# Mutating a minibinder against a DUF3263 domain-containing protein

The target was a DUF3263 domain-containing protein.

Target sequence: MDSLTNQERAMLDLETRWWQTAGGKERAIRELGMTPVRYYQLLSRLLGTEKAMAYAAVTVHRLQRVRRPSRDG

Starting binder: STKDWIKRKSKIADEIIKEVKKGKATREELLDYEAILWGLLGVLDEQVEVYGDKEAKKLLKKYQKALAKVEKKLAQ

Modelled complex:
């Protein structure tokens, strides 16, 4: 039975909110115990899972669109 | 400030574009480039979606193309 780990949930929650500053997001990433590089590598794998889609579909769709743009942008 | 942060990261992103064009980046370097670009795109997307920043939208499109090239190289 696949479920989100606490870290995976925290990552998706972090992506769901809007940040006042770019530095604030980087600090929050480090508070999860990760470098920004490691965070985005793990996030890339997480976005491809059914558990992430089930938890935060709107966020997953937005992040995939940002990563791979559409023509309606 | 966020605008100063974007300017600093955009200079780095522009250097990434040059390095990718040279065709000599290692896989480890390309993975770093991908992460750097994705972090910048997230901030730019927020500036567009929350604040309607048209300049950030231009940068978003530019660096989305750069990320696509990095990912294409990684798929090789």
């Amino acid at each position: 039975m696949d479920s989100l780990t606490n870290q995976e949930r925290a990552m998706l929650d972090l992506e769901t909110r809007w940040w006042q500053t770019a530095g604030g997001k980087e600090r929050a990433i480090r508070e999860l115990g990760m470098t920004p590089v490691r965070y985005y590598q793990l996030l890339s794998r997480l976005l491809g899972t059914e558990k992430a889609m089930a938890y935060a579909a709107v966020t997953v769709h937005r992040l995939q669109r940002v990563r791979r743009p559409s023509r309606d942008g | 400030s966020t605008k100063d942060w974007i300017k600093r990261k955009s200079k780095i992103a522009d250097e990434i574009i040059k390095e990718v064009k040279k065709g000599k980046a290692t896989r480890e370097e390309l993975l770093d480039y991908e992460a750097i670009l994705w972090g910048l795109l997230g901030v730019l997307d927020e500036q567009v979606e929350v604040y309607g920043d048209k300049e950030a939208k231009k940068l978003l499109k530019k660096y989305q193309k750069a990320l696509a090239k990095v990912e294409k190289k990684l798929a090789q």

Every structure and outcome described here was computed, and none was measured in an experiment.

## A35L

Ala35, in the binder's second helix, rested against target Val37. With leucine in its place, the variant was predicted to bind far more weakly than the starting design. It could not be placed reliably on the target, which suggested that the site had little room for a longer side chain. The starting design remained the template, the best design so far and the basis for the next mutation.

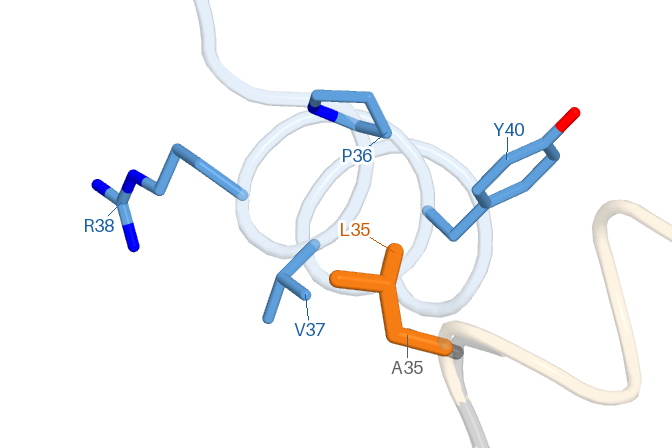
A35L laid onto the template's pose near target Pro36, Val37, Arg38 and Tyr40, with the old side chain gray, the new one orange and target residues blue. Dashes in these pictures mark polar contacts in a single prediction; only those that persist from model to model count as bonds in the text.

## L67F

In the binder's third helix, Leu67 lay against target Arg67. Changing it to phenylalanine tightened predicted binding, and this variant became the template.

Phe67 met the same arginine, while binder Gln64 gained a hydrogen bond to the backbone of target Arg68 and binder Ala68 settled against target Pro69. An aromatic ring offers arginine a broad face and a possible cation–π interaction, which may explain the gain.

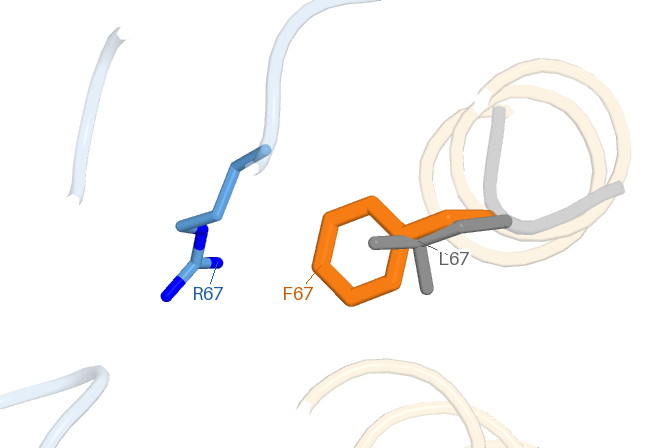
L67F beside target Arg67.

## F67M

Methionine next replaced binder Phe67, the ring lying against target Arg67. This variant was predicted to bind more weakly, so phenylalanine stayed. Met67 only grazed the arginine. Methionine is also hydrophobic, so the ring's flat, rigid shape probably mattered more than nonpolar character alone.

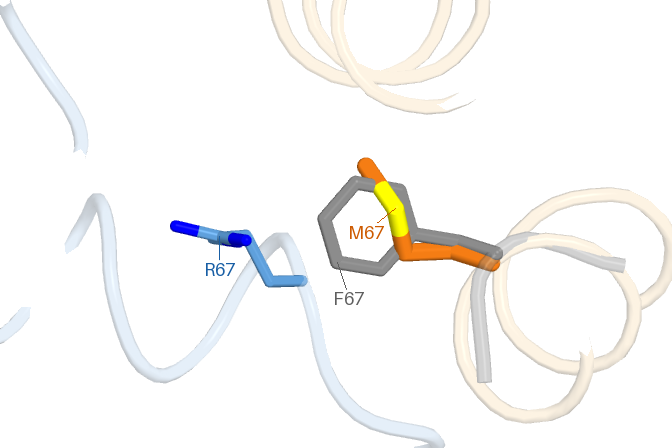
F67M beside target Arg67.

## G39A/E46D

Two positions in the binder's second helix changed together. Gly39 had scarcely reached target Tyr40, while Glu46 lay against target Trp18 and Trp19 and hydrogen-bonded to the latter's backbone. The double mutant was predicted to bind more tightly and became the template.

Ala39 now packed against target Tyr40, and Asp46 kept only the packing with target Trp19. Binder Gln47 gained a hydrogen bond to the backbone of target Gln20, and binder Glu49 met target Trp18 as binder Val50 drew away. A salt bridge from binder Lys9 to target Glu26 was lost. Alanine may have filled a small gap and steadied the helix, but neither mutation was tested alone.

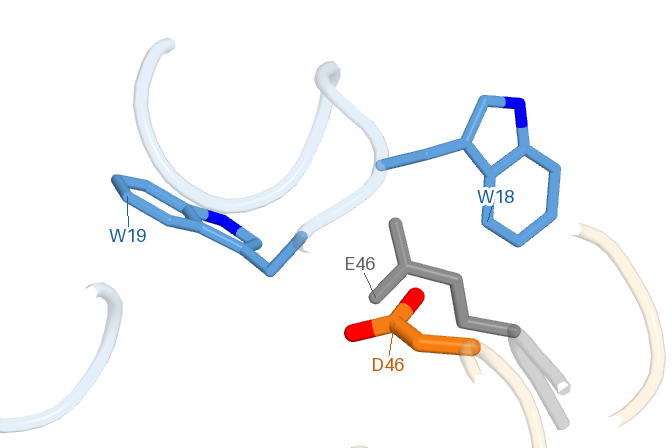
E46D beside target Trp18 and Trp19.

## Q64E/E71D

This pair altered the binder's third helix. Gln64 hydrogen-bonded to the backbone of target Val66, Arg68 and Ser70 and lay against Arg68 and Pro69, while binder Glu71 formed a salt bridge with target Arg67. Predicted binding became far weaker, and neither mutation was kept.

Glu64 traded its backbone bonds for a salt bridge with target Arg68, and the shorter Asp71 left target Arg67 and merely brushed Ser70. Glutamine can donate hydrogen bonds to backbone carbonyls, whereas charged glutamate cannot. Both that loss and aspartate's shorter reach plausibly contributed.

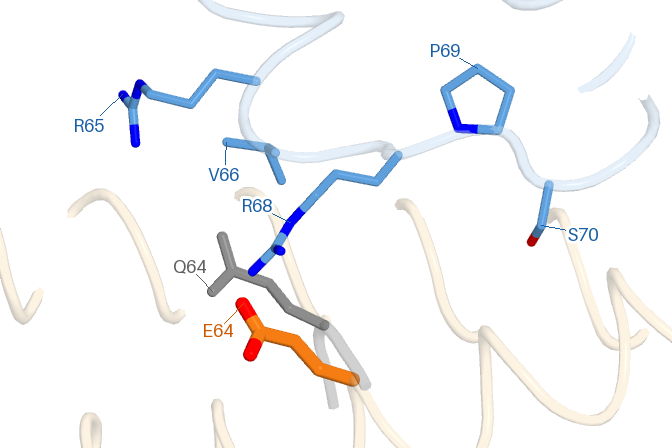
Q64E beside the target stretch from Arg65 to Ser70, including Val66, Arg68 and Pro69.

## E71L

Here binder Glu71, the salt-bridge partner of target Arg67, was changed alone, to leucine. The variant was predicted to bind more weakly than the template and was set aside.

Leu71 hardly touched the arginine, and contacts around target Trp18, Trp19 and Gln20 also rearranged. Taken with the aspartate variant, this suggested that the position needed both a negative charge and enough length to deliver it.

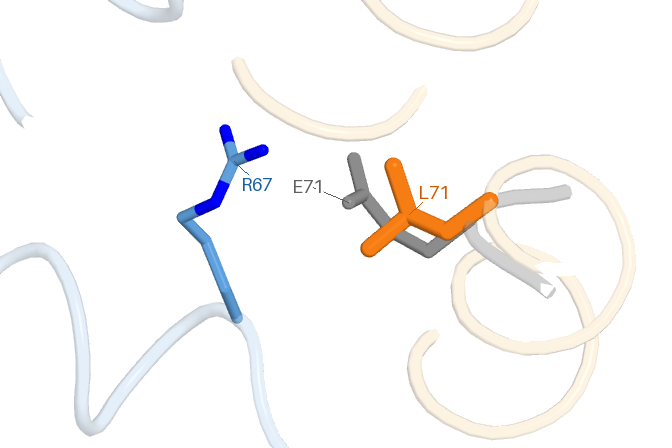
E71L beside target Arg67.

## T2W

Thr2, at the start of the binder's first helix, hydrogen-bonded to the backbone of target Ala22. Tryptophan in its place gave a variant predicted to bind far more weakly, leaving the template unchanged.

Trp2 spread across target Trp19, Gln20, Thr21 and Ala22 and hydrogen-bonded to the backbone of Trp19 and Gln20. Meanwhile, binder Val43, Asp46 and Gln47 lost their contacts with that same stretch. The large ring seemed to have displaced the second helix there, showing how one residue can gain contacts at the expense of the whole interface.

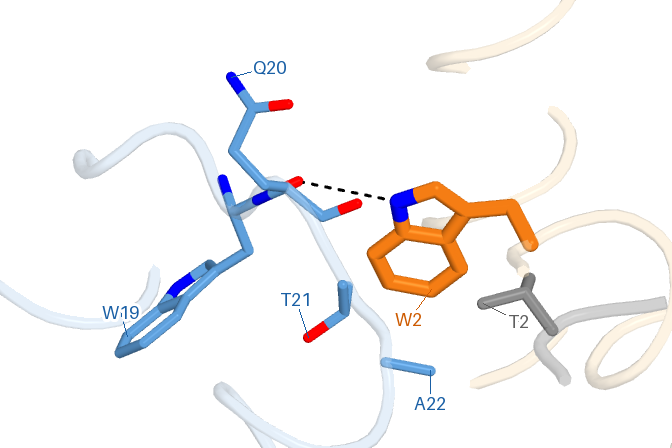
T2W beside target Trp19, Gln20, Thr21 and Ala22.

## W5F

Trp5, in the binder's first helix, covered target Ala22 and Glu26 and was mutated to phenylalanine. Binding was predicted to be much weaker, and tryptophan was retained. No trustworthy bound arrangement emerged, so contacts could not explain the loss. Perhaps the smaller ring failed to span the patch, or the indole's hydrogen-bond donor was missed.

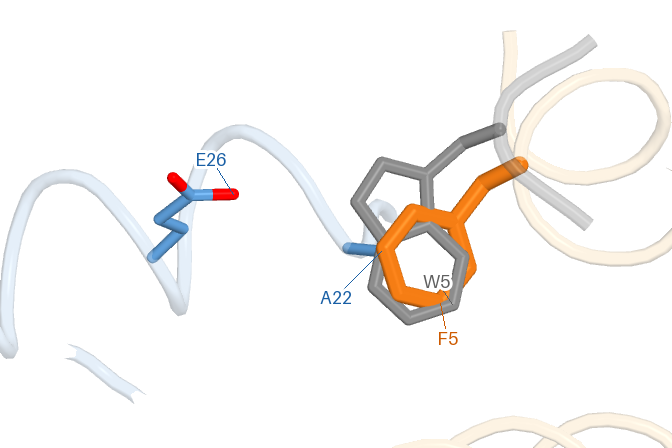
W5F beside target Ala22 and Glu26.

## A35I/F67I

Isoleucine replaced both binder Ala35, which touched target Val37, and binder Phe67, which lay on target Arg67. The result was predicted to bind more weakly and was not carried forward.

Ile35 reached target Val37 and Gln41, but binder Asp32 lost its hydrogen bond to that glutamine. Ile67 made only glancing contact with target Arg67, as methionine had. Losing the ring could account for the decline, leaving the effect of A35I unresolved, although position 35 evidently could hold some extra bulk in a modelled complex.

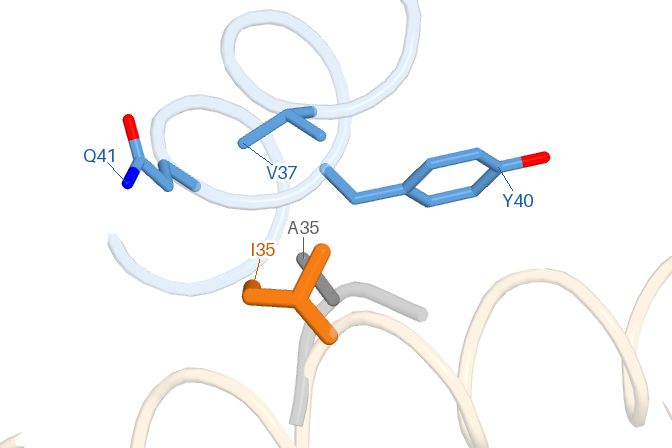
A35I beside target Val37, Tyr40 and Gln41.

## T2L

Binder Thr2, with its hydrogen bond to the backbone of target Ala22, was this time changed to leucine. Predicted binding weakened sharply, and the template stood. The variant had no dependable placement on the target. Since leucine and tryptophan are both larger than threonine and lack its hydroxyl, a small polar residue probably suited this spot.

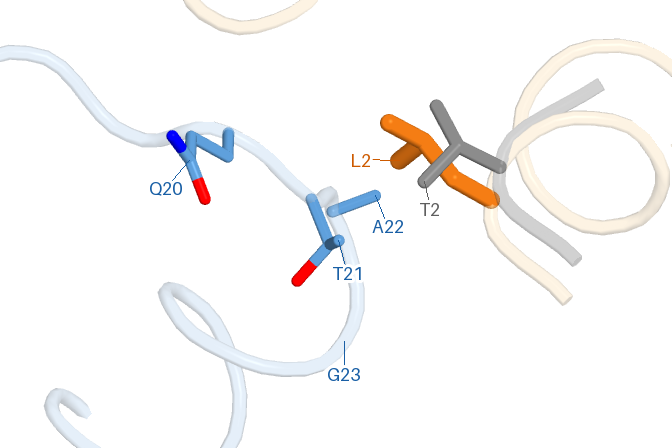
T2L laid onto the template's pose near target Gln20, Thr21, Ala22 and Gly23.

## E34H/V50F

Both mutations fell in the binder's second helix, where Glu34 formed a salt bridge with target Arg67 and Val50 skimmed target Trp18, Trp19 and Gln20. The variant was predicted to bind far more weakly and was dropped.

His34 lost the salt bridge and only brushed target Tyr40, while Phe50 found no lasting partner. Binder Thr2, Trp5 and Asp32 also lost contacts. Removing a negative charge beside the arginine was a likely cause, though the bulkier residue at position 50 may have shared the blame.

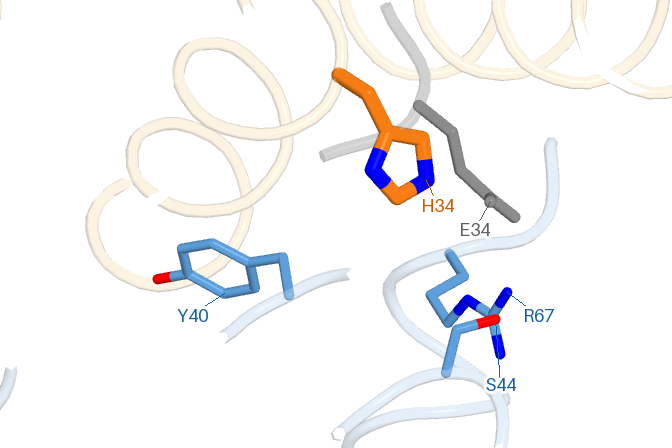
E34H near target Tyr40, Ser44 and Arg67.

## W5M

Methionine took the place of binder Trp5, which sat on target Ala22 and Glu26. Compared with the template, the variant was predicted to bind much more weakly, and it was discarded. As with phenylalanine, its position on the target was uncertain. Neither a smaller ring nor a flexible hydrophobic chain had sufficed, pointing to a need for the indole itself.

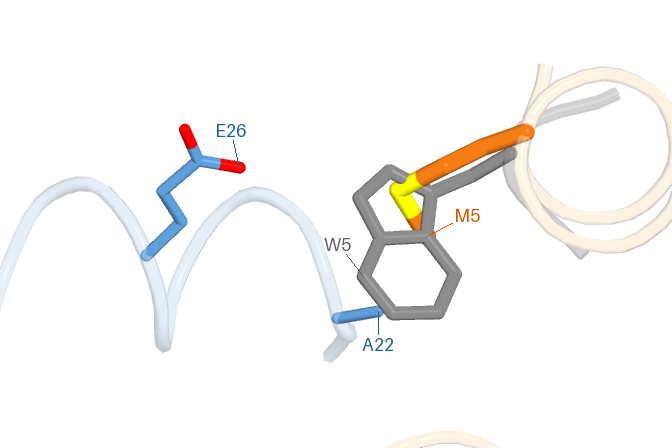
W5M beside target Ala22 and Glu26.

## W38F

Trp38, in the binder's second helix, nestled among target Tyr40, Leu43, Ser44, Leu47, Leu63 and Arg67. With phenylalanine there, the variant was predicted to bind far more tightly, and it became the template.

Phe38 kept all those partners except the polar Ser44. Binder Ala35 now reached target Tyr40, and binder Lys9 regained its salt bridge with target Glu26, while binder Asp46, Gln47 and Glu49 let go of the target stretch from Trp18 to Gln20. The smaller, wholly nonpolar ring probably fitted this leucine-lined pocket better and let the helix settle. The same substitution had been costly at binder position 5, so its value depended on the surroundings.

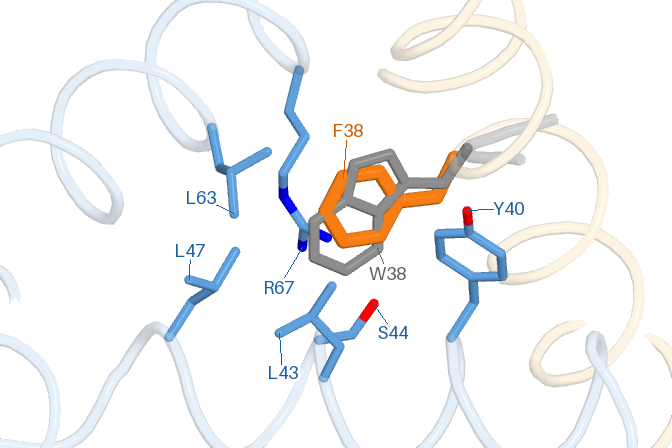
W38F among target Tyr40, Leu43, Ser44, Leu47, Leu63 and Arg67.

## A68V

Ala68, in the binder's third helix, touched target Pro69 and was mutated to valine. Predicted binding was essentially unchanged, so the template kept alanine. Val68 touched the same loop proline and found no new partner, suggesting that the extra methyl groups had room but little to do.

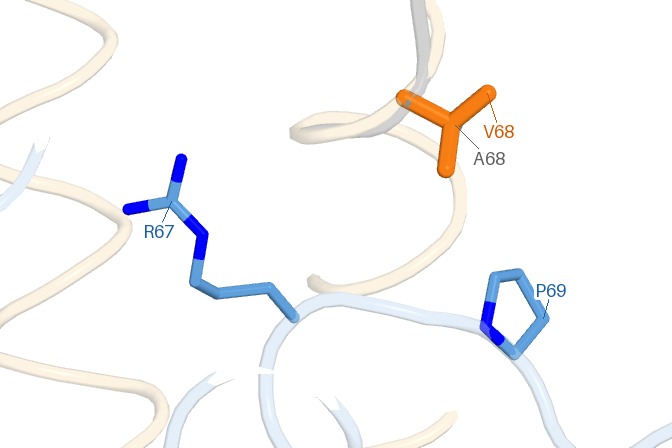
A68V near target Arg67 and Pro69.

## E34M/A39K

Binder Glu34, by now salt-bridged to target Arg45 and Arg67, became methionine, and binder Ala39, against target Tyr40, became lysine. Far weaker binding was predicted, and both mutations were left behind.

The variant yielded no reliable complex to inspect. Removing an acid and adding a base would be expected to suit this arginine-rich surface poorly, and lysine may also have crowded the tyrosine, but the two mutations' effects could not be separated.

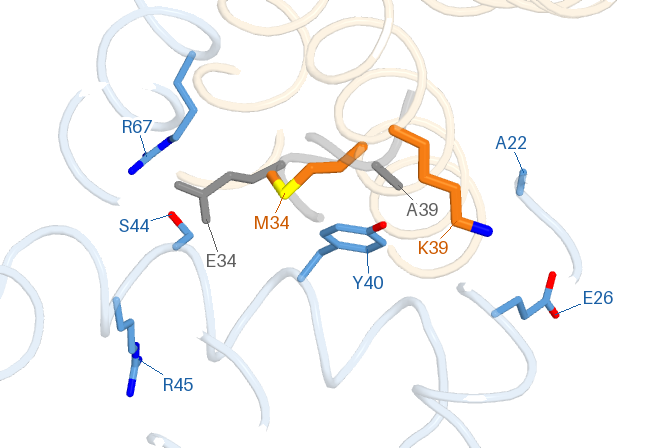
E34M/A39K with target Ala22, Glu26, Tyr40, Ser44, Arg45 and Arg67.

## A35R

Arginine replaced binder Ala35, which in this template was tucked against target Val37, Tyr40 and Gln41. The variant was predicted to bind far more weakly, so alanine stayed. Like the leucine variant, it had no convincing placement on the target. Limited space was the simplest explanation for both, with positive charge a possible further burden here.

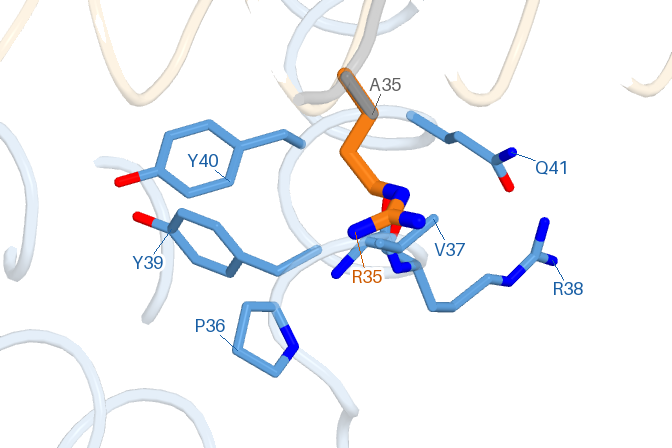
A35R laid onto the template's pose near the target stretch from Pro36 to Gln41.

## The final design and what the target wants

The best design carried W38F/G39A/E46D/L67F and was predicted to bind far more tightly than the starting design, with a confidently modelled interface.

Final binder: STKDWIKRKSKIADEIIKEVKKGKATREELLDYEAILFALLGVLDDQVEVYGDKEAKKLLKKYQKAFAKVEKKLAQ

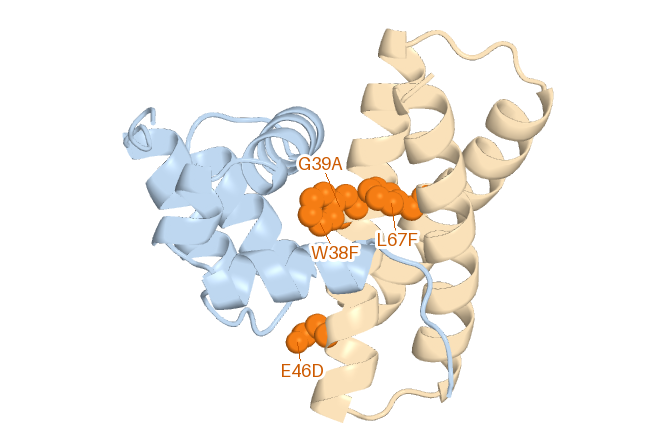
The final complex, with the target pale blue, the binder pale orange and side chains that differ from the start as orange spheres.

The predictions favored phenylalanine at binder position 38, in the pocket lined by target Tyr40, Leu43, Leu47 and Leu63, with small alanines nearby at binder positions 35 and 39. Around target Arg67, they favored an aromatic ring at binder position 67 and glutamates at 34 and 71. Binder Gln64 supplied a neutral amide for the backbone of target Val66, Arg68 and Ser70. In the first helix, a small polar Thr2 and a full-sized Trp5 were preferred at the patch formed by target Ala22 and Glu26.

The evidence for binder positions 34, 39, 46 and 64 came only from paired mutations, and Asp46 had no firm target contact in the final model. Binder position 68 accepted alanine or valine about equally. The predictions argued against bulky residues at binder positions 2 and 35, smaller ones at 5, nonaromatic ones at 67, and changes that gave up the salt bridges to target Arg67 or the backbone hydrogen bonds made by binder Gln64.